A leucine on one helix of shikimate kinase lies among the side chains of three helices of a small designed binder. The kinase is the target here, a bacterial enzyme that phosphorylates shikimate on the way to the aromatic amino acids, and the binder is an 88-residue miniprotein. Every structure and binding effect described below is computed, not measured.

Target sequence: MDRKRIAGARLSQTDRNLVLIGMPGVGKSTLGVLVAKALSTPFLDTDLQIQAEHGKRLHEIIARVGLARFKQVEEEAVCSLAVTGTVIATGGSVIYSDRAMAHLKAHGGVLWLDLSCPLLEKRLGDLDERGVVRAPGQTLQDLYDERRPLYERHADVRVLLDGLDHKAGAAAIVRAWQAWKDERGRD

Starting binder: MNKYNQAYLDLIKLYDENGLEELEMEFAEAFEKVMDDGETSEMDKWFKQLKKAVKNLSPEAQKAFKEAADIMEEYVEKIRKSDDDDDQ

Predicted starting complex, target first:
Amino acid sequence: MDRKRIAGARLSQTDRNLVLIGMPGVGKSTLGVLVAKALSTPFLDTDLQIQAEHGKRLHEIIARVGLARFKQVEEEAVCSLAVTGTVIATGGSVIYSDRAMAHLKAHGGVLWLDLSCPLLEKRLGDLDERGVVRAPGQTLQDLYDERRPLYERHADVRVLLDGLDHKAGAAAIVRAWQAWKDERGRD
Amino acid sequence: MNKYNQAYLDLIKLYDENGLEELEMEFAEAFEKVMDDGETSEMDKWFKQLKKAVKNLSPEAQKAFKEAADIMEEYVEKIRKSDDDDDQ
């Protein structure tokens, strides 16, 4: 494909991925698929991909290989991504890998979906059954406090979801994405 | 791109295209529970409700829903079988 056939795509920045990070329970997959529909882009959930490839739930993989090795599995899955113009929903622990985050940021914008812990707790059941990557005995609040600085460090944009239903949340994500792309285009 | 990510997006689009957008969220939330929790009961309920919801749509729409739903059901079964294998 030469430049003449895709010249418009270079100017529109349509090749960049929209990457969603955030705590388990924030709705990255649900919001991500709605955003992908709204933007007419492909959609990729890395947890869905990892589970389909291994034929196992995340918590089962962690039980077999351990937490440290699972983080490496997740890093490898992310670093192998070559997709463009795609909405990517990531696992909650991806922010522990500087290499994975560098890869995602090199190919897109990273949006942190933030929801307060009380609202996350309403959505979450047993954290071990969900495959939440955490230290034994760590509460959801402990995990949030640990991860928040990492989300802040890696994110290009923070999207506050408190008080928003999923349609409003998806719309907020689309607006934040468009604003981020517009700001970059001015530079 | 694996077929499950594509089928997920396809179903969301099909709901919108056929005036059934109010069902998108029930589906997305049910599927998120499979992905996050391995909890399949809401998806089983969704599969039953889908048949009723699409009954009066065109044959082409019903076929499109069935094709994407069959792929989603395949994923749900992989997750359900995973639980059985690990209990051994």

That leucine, the target's Leu48, meets the binder's Tyr4, Asn5, Phe31, Met35 and Tyr75. Nearby, the binder's first helix lies across the target's Val33 and Phe43, while acidic binder residues pair with the target's Lys37, Arg57 and Arg130. Each trial alters the baseline, meaning the best design so far.

Following N2Q/D37E/Y75N/D83K, the complex shows greatly impaired predicted binding. On the binder's second helix, the longer Glu37 gives up a salt bridge to the target's Arg130 and approaches the like-charged Asp128. On the fourth, Asn75 only grazes the target's Leu48, and Lys83 cannot keep the aspartate's pairing with Arg57. Gln2, in the opening loop, stays peripheral. Lost packing and lost charge pairs could both contribute.

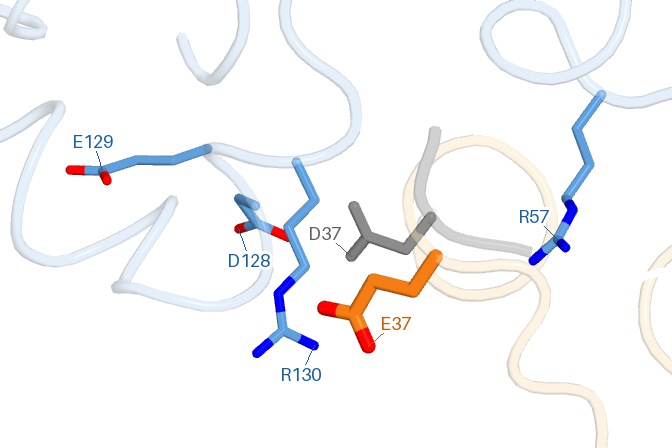
D37E, with the old side chain in gray, the new one in orange and the target's Arg57, Asp128, Glu129 and Arg130 in blue. Each close-up shows one of several predicted models, with close polar atoms joined by dashes; only those that persist from model to model count as bonds in the text.

According to the prediction, the E24Q/E32T/Y75M/K78I variant binds far worse than the baseline. No reliable pose emerges, so only the old contacts can be read. The binder's Glu24 pairs with the target's Lys37, Glu32 hydrogen-bonds to Thr30, and Tyr75 rests on Leu48, while Lys78 is marginal. A charge, a polar contact and a ring are altered together, and none can be singled out.

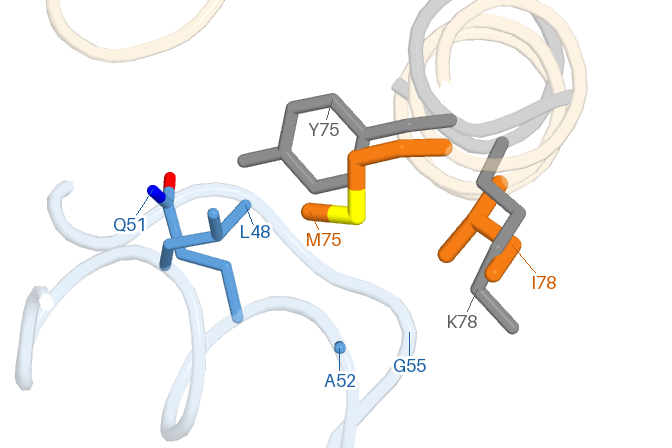
Y75M and K78I beside the target's Leu48, Gln51, Ala52 and Gly55.

If the binder undergoes N5H/L9W/M25I/F31N, the complex is expected to form much less readily. His5 keeps the hydrogen bond to the backbone of the target's Asp45, but the bulky Trp9 loses the leucine's contacts with Val33, Ala36 and Lys37. On the binder's second helix, Ile25 no longer reaches the target's His166, and the small, polar Asn31 only brushes Leu48. Poorer nonpolar fit in several places is a plausible cause.

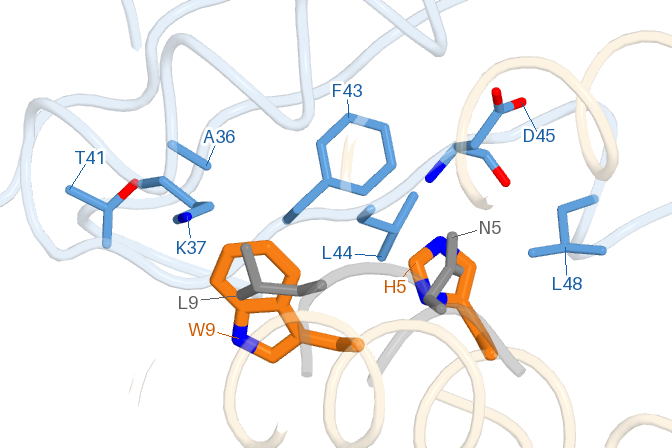
L9W and N5H with the target's Ala36, Lys37, Phe43, Leu44, Asp45 and Leu48.

With D36N introduced, predicted affinity holds about steady, and the baseline is retained. The neutral amide, on the binder's second helix, still lies against the target's Arg130 but forms no salt bridge. That charge pair appears dispensable, perhaps because the binder's Asp37 pairs with the same arginine.

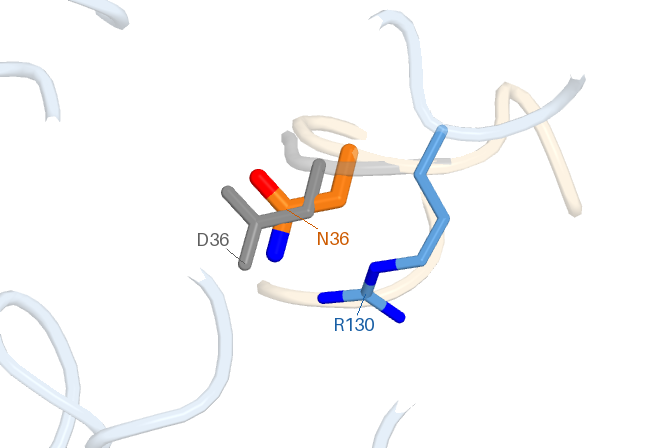
D36N next to the target's Arg130.

Put simply, Y8Q/E21D/S82G/D85R makes the modelled binder stick much less tightly. The binder's Gln8 still touches the target's Val33 and Phe43 and adds a hydrogen bond to Ser29, but offers no ring to these nonpolar neighbors. Gly82 loses the serine's hydrogen bond to the target's Glu60 and may loosen its own helix. Binder positions 21 and 85 have little or no contact either way. The new hydrogen bond evidently does not offset the combined cost.

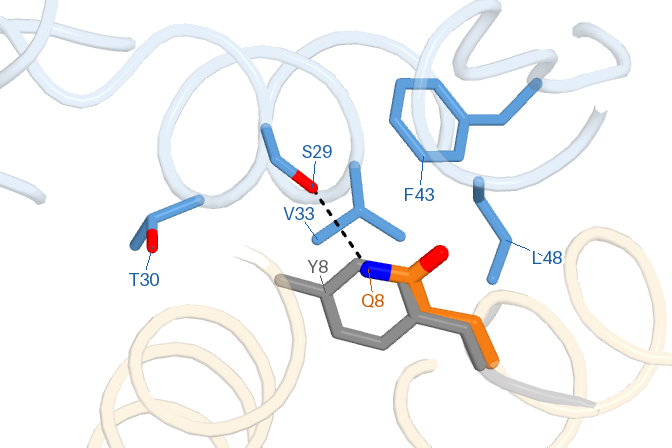
Y8Q among the target's Ser29, Thr30, Val33, Phe43 and Leu48.

In the model, F31L is unfavorable to binding. The phenylalanine reaches from the binder's second helix to the target's Leu48, whereas leucine makes no lasting target contact. The hydrogen bond from the binder's Tyr75 to the target's Gln51 also disappears. Since asparagine likewise falls short here, the position seems to need reach as well as hydrophobicity.

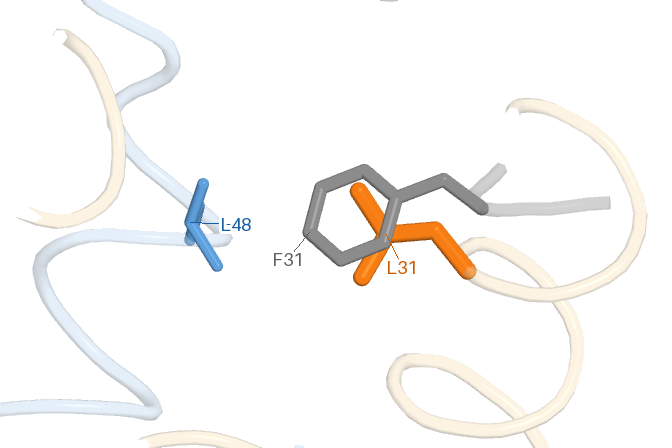
F31L and the target's Leu48.

Following Y4G/M25L/E32W/M35S, predicted binding is severely impaired, and no dependable complex is obtained. The binder's Tyr4 and Met35 both cover the target's Leu48 in the baseline, and glycine and serine offer little in their place. Trp32 puts a large ring where glutamate hydrogen-bonds to the target's Thr30, and Leu25 reshapes a side chain that meets Leu34 and His166. Any of these could matter.

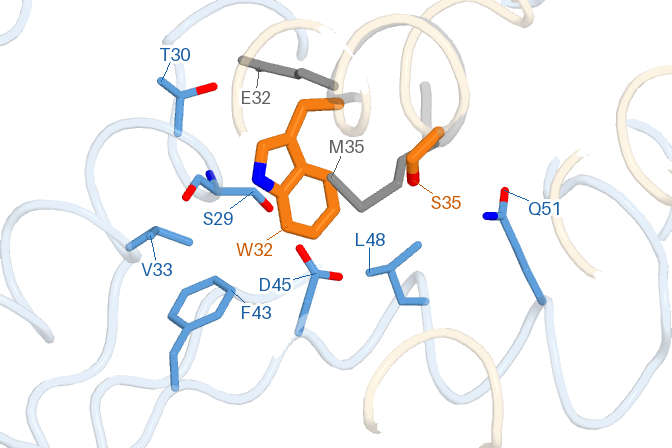
E32W and M35S near the target's Ser29, Thr30, Val33, Asp45, Leu48 and Gln51.

The E21W variant is predicted to bind worse than the baseline. Neither side chain at this position on the binder's second helix touches the target consistently. Further along that helix, Ala28 loses its packing on the target's Thr30, and Asp37 its packing on Arg130. A small shift of the helix is possible, but direct contacts do not explain the result.

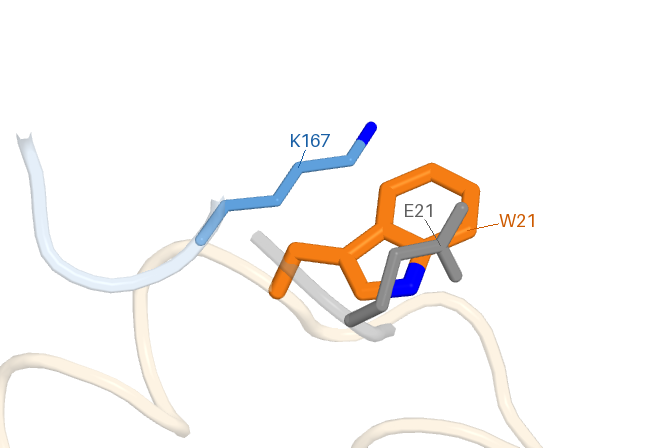
E21W and the target's Lys167.

If the binder undergoes N2E/N5D/D36K/D86A, the complex is predicted to form less readily. Asp5 keeps its hydrogen bond to the backbone of the target's Asp45, but brings a negative charge up to that acidic residue. Lys36 trades the target's Arg130 for a salt bridge with Asp47, and Ala86 removes a like-charge approach to Glu60. Glu2 loses an already faint contact. The apparent electrostatic gains are not enough, though the source of the loss remains unresolved.

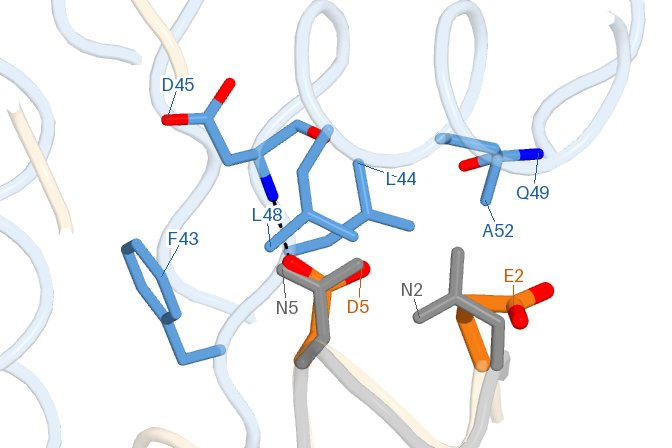
N5D and N2E by the target's Phe43, Leu44, Asp45, Leu48, Gln49 and Ala52.

With N5Q introduced, computed affinity falls. Like asparagine, glutamine on the binder's first helix lies against the target's Leu44 and Leu48 and hydrogen-bonds to the Asp45 backbone. No lost contact accounts for the decline, although the extra methylene may make the same bond harder to form without strain.

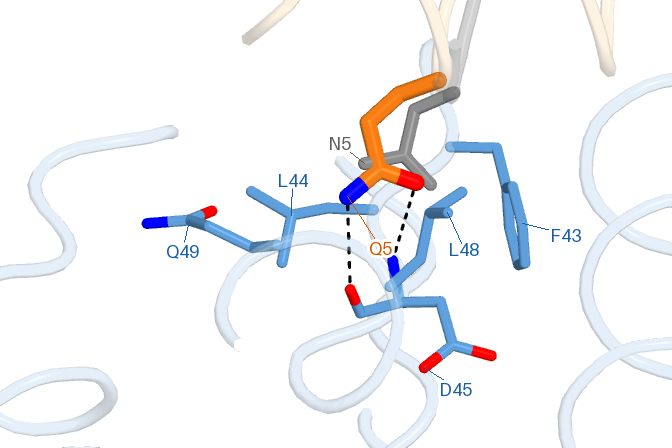
N5Q against the target's Phe43, Leu44, Asp45, Leu48 and Gln49.

Y8T makes the binder stick far less tightly in the prediction, which yields no trustworthy pose. A short, branched threonine probably cannot span the target's Val33 and Phe43 as tyrosine does, and it is less suited to a helix. Together with the earlier glutamine variant, this points to a need for the ring.

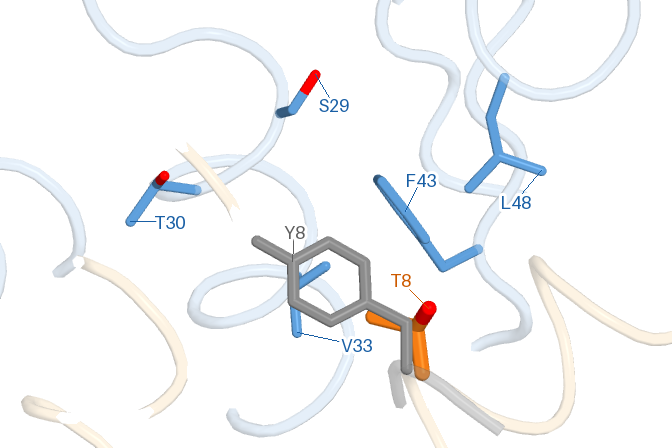
Y8T facing the target's Ser29, Thr30, Val33, Phe43 and Leu48.

It seems from the computation that N5I is strongly unfavorable to binding, and the binder's placement becomes uncertain. Isoleucine might appear suited to the target's Leu44 and Leu48, but its side chain cannot hydrogen-bond to the Asp45 backbone. Histidine, aspartate and glutamine all keep that bond in designs that also fare worse, so asparagine's size and neutrality probably matter alongside it.

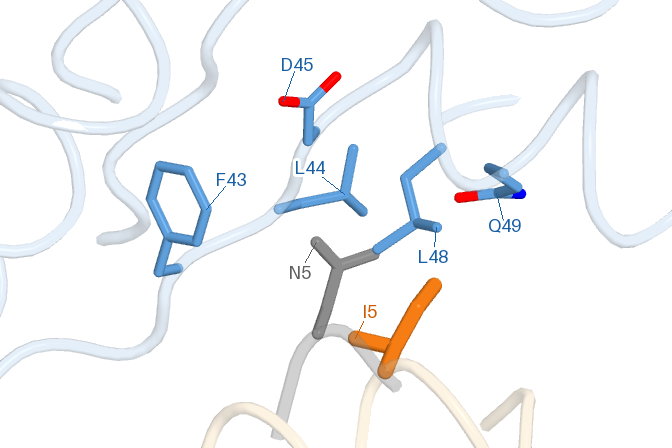
N5I beside the target's Phe43, Leu44, Asp45, Leu48 and Gln49.

Following L9R, the modelled complex shows sharply impaired binding. The binder's leucine nestles among the target's Val33, Ala36, Lys37, Pro42 and Phe43, whereas arginine keeps only Pro42. The distant salt bridge between the binder's Asp37 and the target's Arg130 also goes. Arginine, like tryptophan before it, appears too large for this spot, and it adds a positive charge near the target's Lys37.

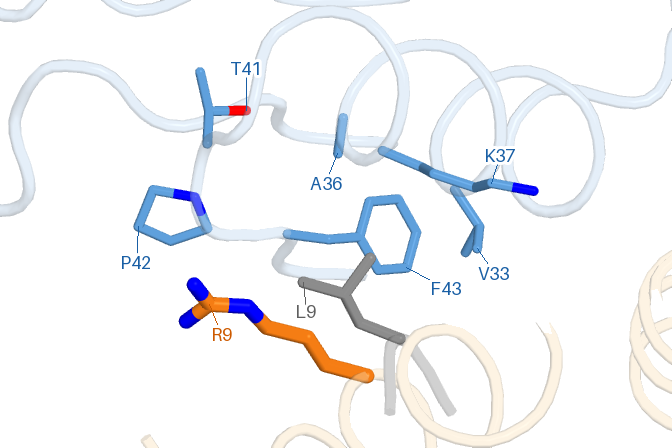
L9R with the target's Val33, Ala36, Lys37, Thr41, Pro42 and Phe43.

According to the prediction, the Y75F variant binds better, and it becomes the baseline. Removing the hydroxyl costs a hydrogen bond to the target's Gln51, but the ring now packs against Gln51 and Ala52 as well as Leu48. Backbone hydrogen bonding to the target's Arg57 passes from the binder's Asp37 to Gly38 and Ile79. The ring thus seems more valuable than the hydroxyl, consistent with the poor showing of the designs carrying Asn75 or Met75.

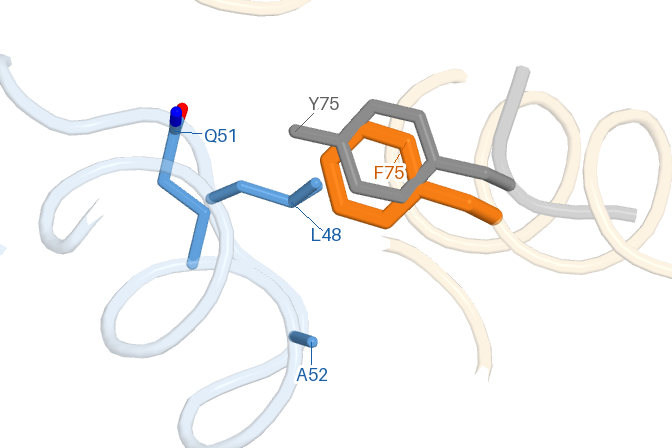
Y75F at the target's Leu48, Gln51 and Ala52.

With Y15L/W46M/K78M/D84E added to the Phe75 baseline, predicted affinity rises, and all four changes are kept. On the binder's fourth helix, Met78 settles against the target's Ala52 and Gly55, which lysine only skims; an uncharged chain should suit these small residues. Leu15, Met46 and Glu84 make no persistent target contact. The binder's Ala28 and Glu32 gain hydrogen bonds involving the backbone at the target's Thr30, while its Gly38 and Ile79 lose theirs to Arg57. Met78 is the most direct explanation, but indirect effects of the others cannot be excluded.

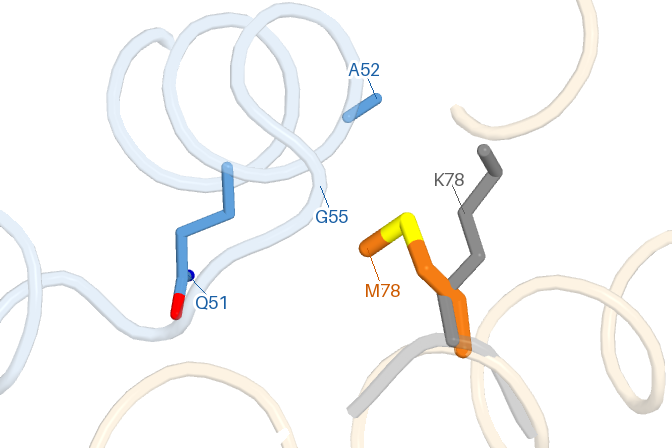
K78M beside the target's Gln51, Ala52 and Gly55.

The best design overall carries Y15L/W46M/Y75F/K78M/D84E. It is predicted to bind far better than the starting binder, with a confidently modelled interface.

Final binder: MNKYNQAYLDLIKLLDENGLEELEMEFAEAFEKVMDDGETSEMDKMFKQLKKAVKNLSPEAQKAFKEAADIMEEFVEMIRKSDEDDDQ

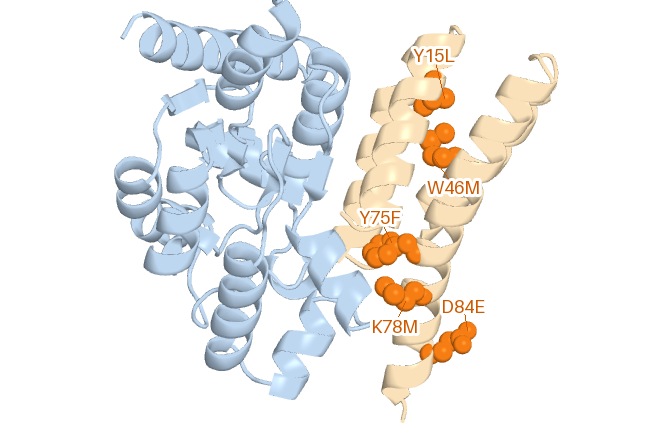
The whole final complex, with the target in pale blue, the binder in pale orange and side chains that differ from the start as orange spheres.

For this target, the predictions favor close nonpolar packing on two patches. Around the target's Leu48 and Ala52, they favor phenylalanine at binder positions 31 and 75, accompanied by Tyr4, Met35 and, more tentatively, Met78. Around the target's Val33 and Phe43, they favor an aromatic ring at binder position 8 and a medium-sized aliphatic side chain, leucine, at 9. Between the patches, position 5 is best served by asparagine, a short neutral amide that bonds to the backbone of the target's Asp45.

The favored design also keeps Asp16 and Glu24 against the target's Lys37, Glu32 against Thr30, Asp37 against Arg130 and Asp83 against Arg57, although none of these is tested alone; the charge at binder position 36 appears optional. The predictions discourage shrinking the rings at binder positions 8 and 31, placing a large or charged residue at 9, lengthening Asn5 or making it nonpolar, and adding tryptophan at 21. Throughout, new polar contacts appear to be a poor substitute for side chains that fit.